Editing a minibinder against a Streptomyces TlpA family protein disulfide reductase

Target, possibly one domain of the full protein: MRGKVVVVNAWASWCGPCRAEAPGLSLVHKELRGKGLRVVGVNADVSGGKARAFEKDAELLYPSLHDPQGRQLLRIPKGVVNTVGYPFTIIVDPEGRIAAARLGAIDETELKRLVVPLLPA

Starting binder, 69 residues: QRLEDLSPEELIERMRRLMESRGWRFSVEIVDGERVITIIRGEGALPLEAVLPELIAYLRRFAEEARRQ

The two are predicted to dock like this:
Amino acid sequence: MRGKVVVVNAWASWCGPCRAEAPGLSLVHKELRGKGLRVVGVNADVSGGKARAFEKDAELLYPSLHDPQGRQLLRIPKGVVNTVGYPFTIIVDPEGRIAAARLGAIDETELKRLVVPLLPA
Amino acid sequence: QRLEDLSPEELIERMRRLMESRGWRFSVEIVDGERVITIIRGEGALPLEAVLPELIAYLRRFAEEARRQ
Repeated sequence: MRGKVVVVNAWASWCGPCRAEAPGLSLVHKELRGKGLRVVGVNADVSGGKARAFEKDAELLYPSLHDPQGRQLLRIPKGVVNTVGYPFTIIVDPEGRIAAARLGAIDETELKRLVVPLLPA
Repeated sequence: QRLEDLSPEELIERMRRLMESRGWRFSVEIVDGERVITIIRGEGALPLEAVLPELIAYLRRFAEEARRQ
């Protein structure tokens, strides 16, 4: 994903605010994909079945990786996943460095404010 | 003083000082009745990975305190 701005969105199927923010994330993904933006979900559900049902029901336009309890990709220590609030979003710049993070829901306007300055010309 | 002894306001202020001392802008907003925290890399900021252990400790304690309310 070098050369792209990557929006990493951590979510779980039981998370109400995750469901509420999903349409905005899908719209930004669709609108800015041609300008070097990628949205990737990281799902923390124990069961992949619940994650896939959520993706279908919410009609997500971006792919998600399954990372039970956030252990591998998010590197959340065992037992902490139920303590760390969902959703949260990490913005990665084209050089692969974290440029911003948000703990809590993010809407389309706020997401664009964070990512547009980082997009390649 | 231990992190588990801090109030939510004290935890937020300590997170702000930590992040700002590393070149990161730190803001707290209330959105739909919930605290939302945003950090944004400033000029000359240290890599976030260099502060992750401390940040994770504050986030863990903050989440525990929020659950008690």

The site centered on the target's strand from A99 to L103. The binder's second strand ran alongside it, with I37, I39 and R41 making backbone hydrogen bonds to target L103, A101 and A99, respectively. Around that strand the target offered greasy side chains, including I76, V80, I98 and L114, and charged ones, including D93, R97, R102, E110 and R113.

All structures and binding outcomes here were computed, not measured. Each design was compared with the parent, meaning the best design up to that point. Edits always refer to binder residues.

With V31Y/I39M/R67N present, the binder's hold was predicted to loosen sharply. M39 kept the backbone bond and side-chain contact with target A101. Position 31 traded a glancing touch on target R102 for one on D107, and N67 lost the arginine's faint contact with target N82 and T83. The binder also settled differently, but these small contact changes did not explain so large a loss.

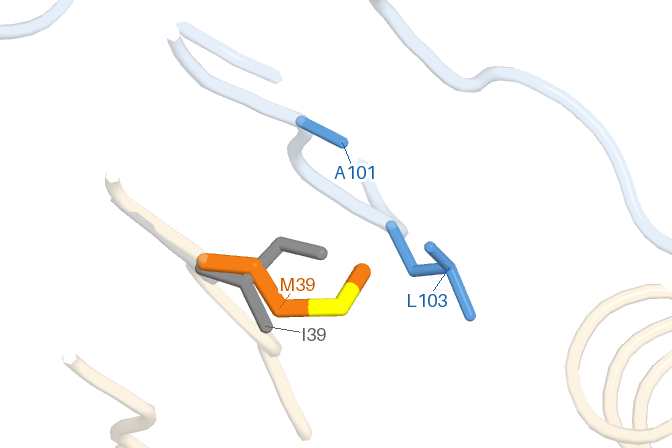
I39M beside target A101 and L103, with the old side chain in gray, the new one in orange and target residues in blue. Dashes in these pictures mark polar contacts in a single prediction; the text counts only contacts that most of the models share.

The next design carried T38R/R41Y/A63L, and its predicted affinity fell steeply. It could not be placed reliably on the target. In the parent, T38 hydrogen-bonded to target R102, R41 formed a salt bridge with D93, and A63 rested against T83. An arginine facing R102 could be repelled, and tyrosine cannot supply a salt bridge, though neither effect was isolated.

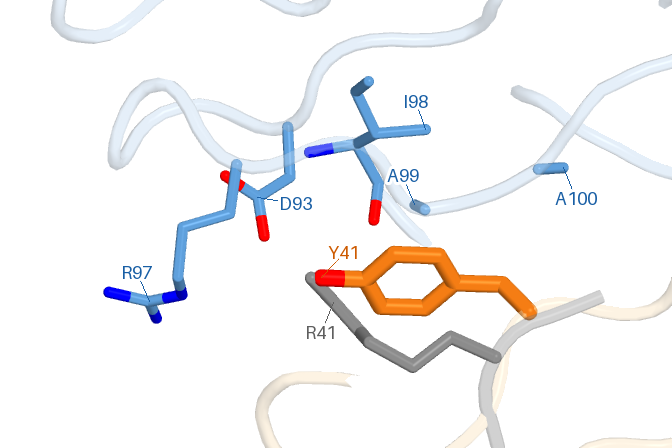
R41Y laid onto the parent's pose, near target D93, R97 and A99.

The takeaway for L48R was that predicted binding deteriorated. Leucine had nestled against target I98, whereas arginine lay against R97, and the binder moved. Giving up a hydrophobic contact while bringing like charges together was the likely cost.

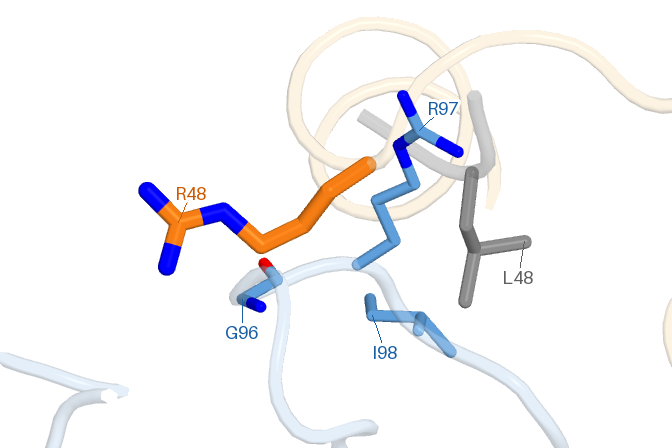
L48R near target R97 and I98, with the old binder laid onto the new pose.

Once E29V was in place, the modelled hold became far weaker. No dependable bound arrangement emerged. E29 had formed a salt bridge with target R102, and valine is short and uncharged. Since this edit came alone, it suggested that the bridge was worth much more than any repulsion between E29 and nearby target E110.

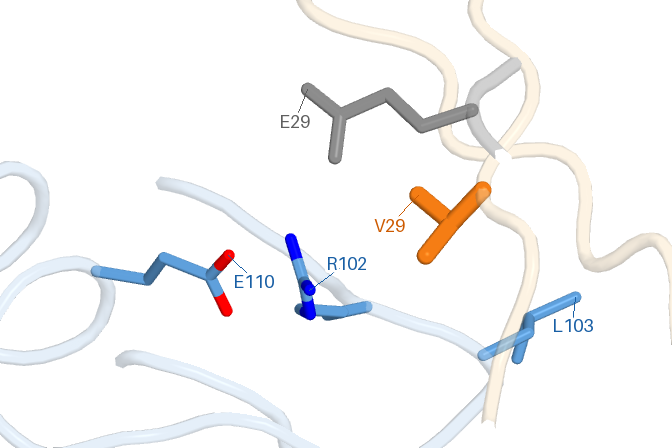
E29V laid onto the parent's pose, near target R102 and E110.

When the binder was modified by R61V, its predicted affinity rose. Neither side chain at this second-helix position made a lasting contact with the target, so the contacts offered no explanation. This design became the parent.

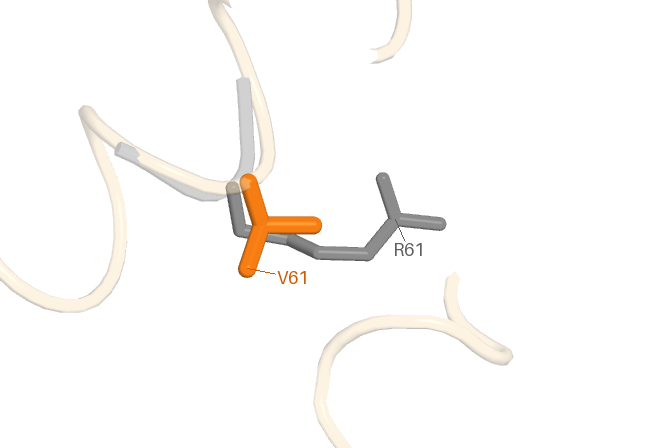
R61V, with the old binder laid onto the new pose and no target residue close enough to draw.

For E29D/I39V/L52F/L59V, the upshot was poorer predicted binding. D29 kept the negative charge but, being a carbon shorter, only grazed target R102. F52 gave up the leucine's contact with target I76 and just brushed L74, while V59 no longer reached L103. V39 preserved the contacts with target A101. The binder repositioned, and any of these losses could have contributed.

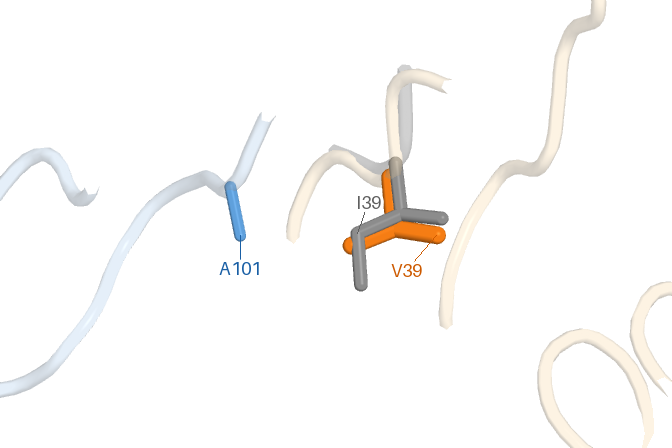
I39V beside target A101.

With E29L/I37V/I39V/I40L, the hold was expected to slacken greatly. The prediction gave no trustworthy placement. The three strand edits looked conservative, although they altered side chains that had met target L103, A101 and L114. E29L removed the charge facing target R102, which might have been enough, judging from E29V.

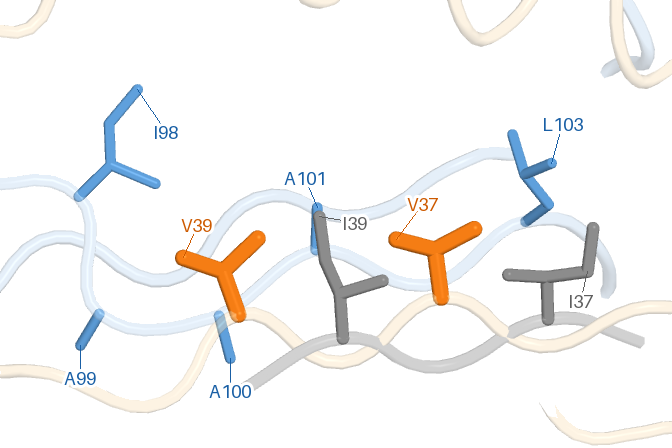
I37V and I39V along the target stretch from I98 to L103.

Another design introduced I39F/R41Q/I56S, and its computed affinity dropped. F39 kept its contacts with target A101 and also reached L103. Q41 retained the backbone bond to target A99 but lost the D93 salt bridge and a hydrogen bond to the I98 backbone. S56 no longer met target V80. Those losses apparently outweighed anything the larger ring offered.

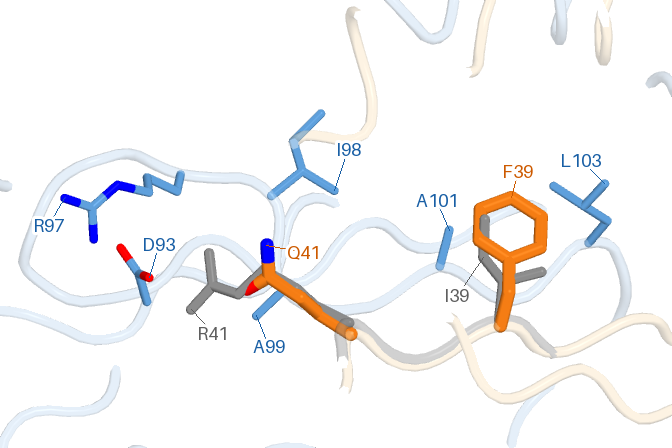
R41Q and I39F with target D93, A99, A101 and L103.

The verdict on P47Y was a large decline in predicted binding. This loop proline had made no regular target contact, while tyrosine both lay against target R97 and hydrogen-bonded to it. The added contacts therefore did not explain the result. Proline restricts the backbone, and it may have helped shape the approach to the binder's second helix.

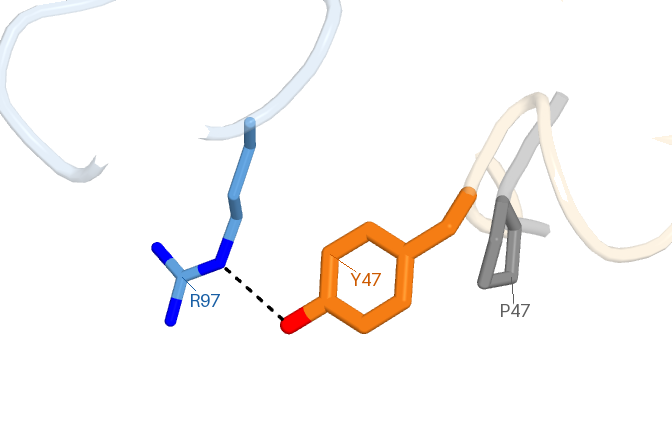
P47Y beside target R97.

Given I39L/I40E/R41K/L52R, the predicted hold weakened drastically. L39 behaved much like isoleucine, and E40 added a salt bridge to target R113 while staying against L114. K41, however, lost the D93 bridge and sat near the target's positive R97, so charge alone did not reproduce arginine's contacts. R52 left target I76 to lie against R75 and hydrogen-bond to the L74 and R75 backbone. The edits at 41 and 52 were the likelier culprits.

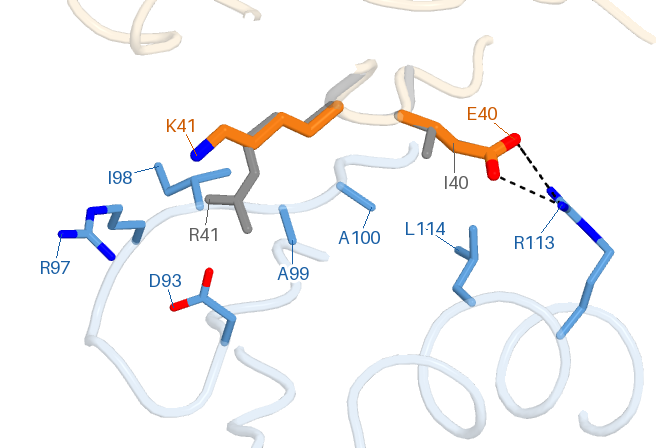
R41K and I40E with target D93, R97, R113 and L114.

E29Y/T38E/L59T came next, and modelled affinity went down. E38 formed salt bridges with target R102 and R113 and kept the L114 contact, and T59 still touched L103. Y29 merely skimmed the two target arginines. An acid at 38 may have partly made up for the one lost at 29, but that was not tested separately.

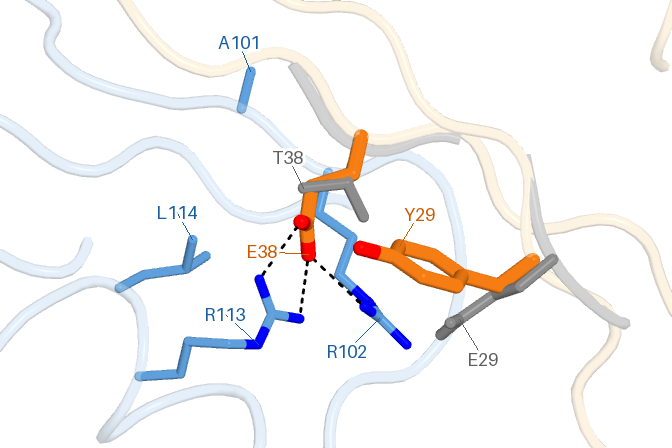
T38E and E29Y with target R102, R113 and L114.

For V36L, predicted binding held about steady. Leucine met target R102 and G104 just as valine had, so its extra carbon found no new partner. Elsewhere, binder R60 lost contact with target T83. The parent was retained.

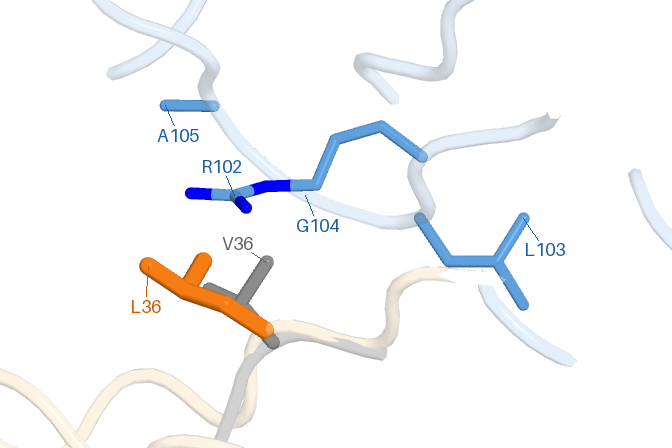
V36L beside target R102 and G104.

With D32N/V36A/I40E/L48F present, the hold was predicted to tighten. E40 again paired with target R113 while lying against L114, a chemically sensible fit because glutamate has a nonpolar stem and a charged tip. F48 kept the target I98 contact and extended to A101. A36 touched target R102 but no longer G104, and N32 stayed off the interface.

Elsewhere, binder E29 gained side-chain packing with target R102, while W24 and R41 lost their contacts with target I98, and I39 its side-chain contact with A101. E40 and F48 were plausible contributors, though neither was isolated. All four edits passed into the new parent.

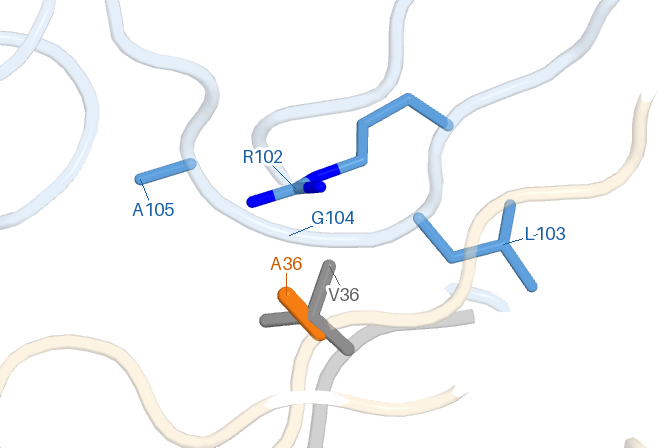
V36A beside target R102 and G104.

The binder was then modified by P8I/R35Y/I56E, and its predicted affinity increased. Position 8 stayed clear of the target, and Y35 only brushed target L103, as arginine had. E56 kept the contact with target V80 and added G79. Along the same helix, binder F48 and L52 picked up target I76 and E49 picked up I98, although E29 lost its extra packing with R102 and R60 its contact with T83. A better-seated helix may have been responsible. This design took over as parent.

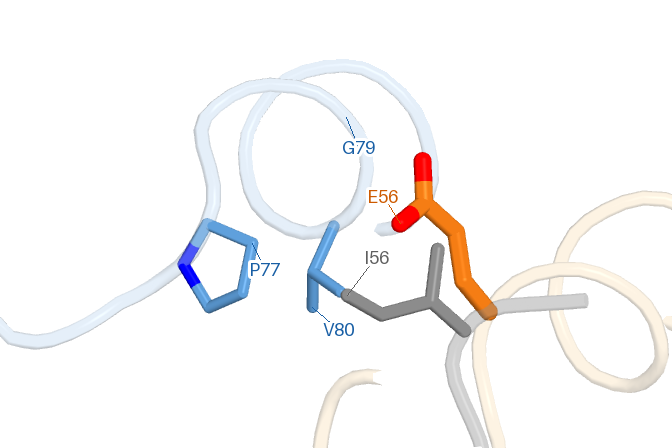
I56E with target P77, G79 and V80.

The takeaway for E40I/L52V/A63E was little change in predicted binding. I40 kept the target L114 contact without the R113 bridge. V52 reached only target P77, where leucine had also met I76 and V80, and binder E49 came away from I98. E63 made fuller contact with target T83. Gains and losses may have cancelled, but the bridge at 40 was evidently dispensable in this combination. The parent stayed.

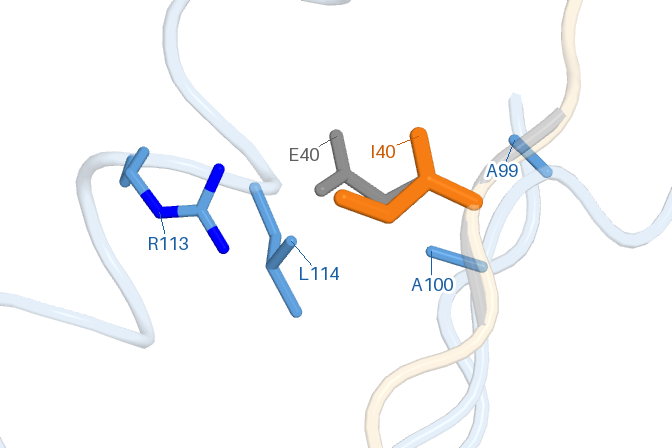
E40I with target R113 and L114.

With T38S/E40L/R41E/L52F, the modelled hold loosened severely. No credible bound position was found. The edits changed the partners of target R102, R113, D93 and the I76/P77/V80 patch together. Putting an acid opposite D93 was an obvious suspect, but the blame could not be divided.

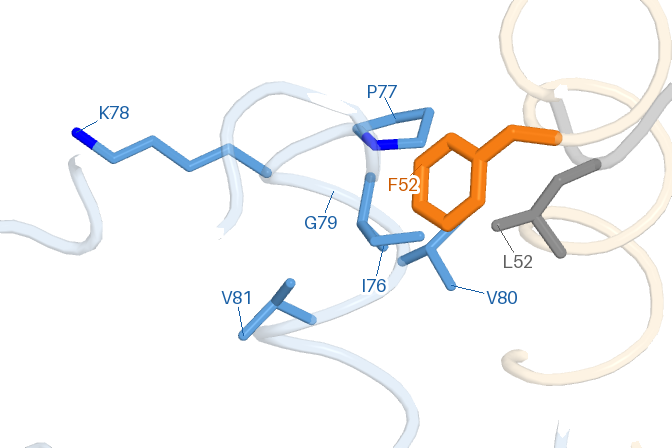
L52F laid onto the parent's pose, near target I76, P77 and V80.

R41L was tried alone, and predicted affinity fell a long way. Leucine preserved both the backbone bond and the side-chain contact with target A99, but could not bridge to D93. Binder E49 and P53 also lost target I98 and P77, respectively, while L59 gained V84. This was the clearest sign that strand pairing was not enough here and that arginine's charged tip mattered.

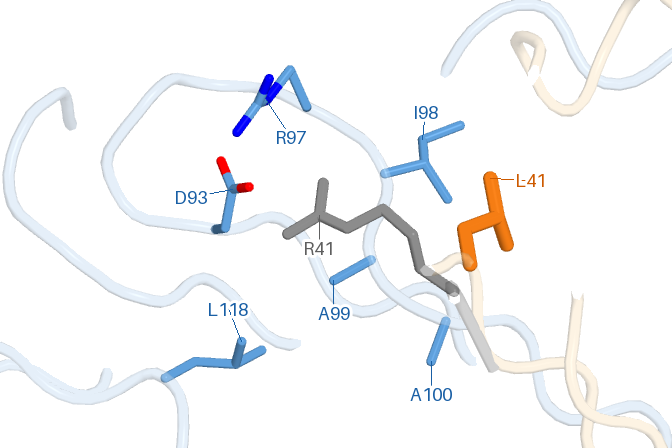
R41L with target D93, R97 and A99.

For A36I/I39K/F48I/L52Y, the result was much worse predicted binding. The binder's placement was too uncertain to read contacts from. In the parent, A36 had only skirted the target, while F48 and L52 covered the hydrophobic surface around target I76. Reshaping that pair could have spoiled the fit, as could putting a lysine beside target A101.

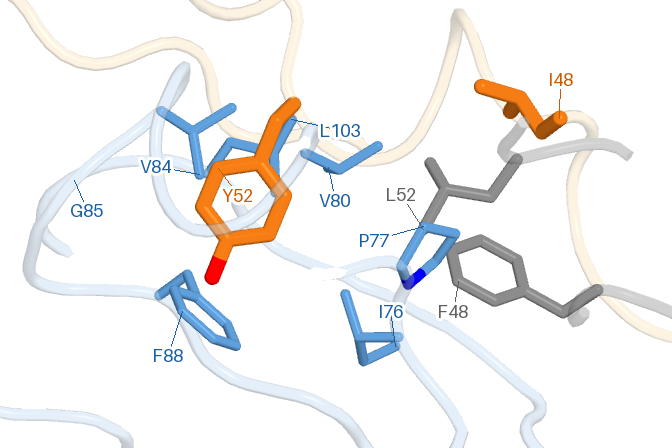
F48I and L52Y laid onto the parent's pose, near target I76, P77 and V80.

With E29Y/I37T/E49I, the hold was predicted to be far looser. Y29 lay against target R102 and E110 and hydrogen-bonded to E110, but the salt bridge was gone. T37 kept its backbone bond to target L103 and lost the side-chain contact. I49 gave up the glutamate's bridge to target R75 and its contact with I98. Binder F48, L52 and P53 also slipped off target I76 and P77, and new contacts from A36 to target G104 and R41 to the I98 backbone apparently did not compensate.

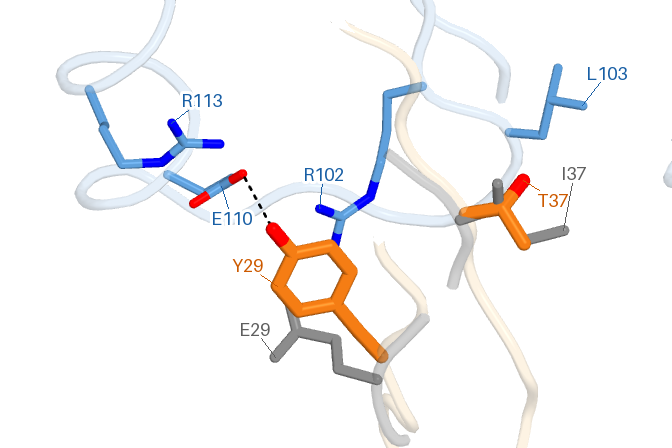
I37T and E29Y with target R102, L103 and E110.

The best design overall was the parent carrying P8I/D32N/R35Y/V36A/I40E/L48F/I56E/R61V. It was predicted to bind far better than the start, with a confidently modelled interface.

Its sequence: QRLEDLSIEELIERMRRLMESRGWRFSVEIVNGEYAITIERGEGALPFEAVLPELEAYLRVFAEEARRQ

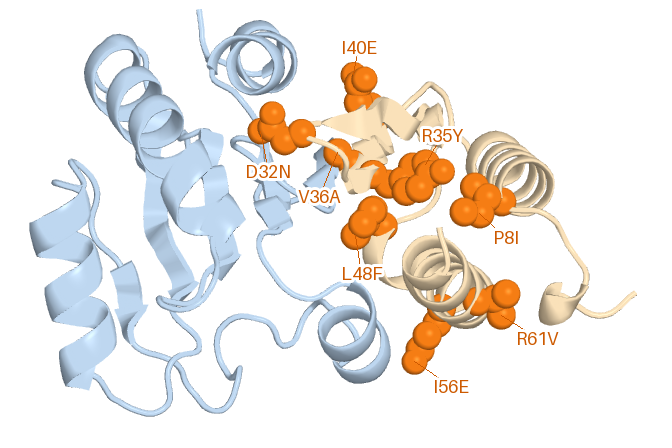
The final complex, with the target in pale blue, the binder in pale orange and side chains that differ from the start as orange spheres.

For this target, the predictions favored a binder strand paired through positions 37, 39 and 41 with target L103, A101 and A99, secured by a salt bridge on either side. They favored glutamate at binder 29 for target R102 and arginine at 41 for D93. Every design replacing either fared worse, and single edits supported both. Along the strand, the best design kept isoleucine at 37 and 39 and threonine at 38, on evidence from grouped edits only. Position 36 tolerated several aliphatic sizes, and 40 accepted glutamate or isoleucine against target L114.

On the binder's second helix, the predictions favored hydrophobic coverage, with F48 against target I76, I98 and A101, L52 against I76, P77 and V80, and L59 against L103. E49 supplied a partner for target R75, and E56 lay along G79 and V80, though the individual worth of these helix contacts was less certain. The predictions argued against arginine at binder 48, tyrosine in place of P47, and trading away the salt bridges at 29 or 41 for more greasy surface.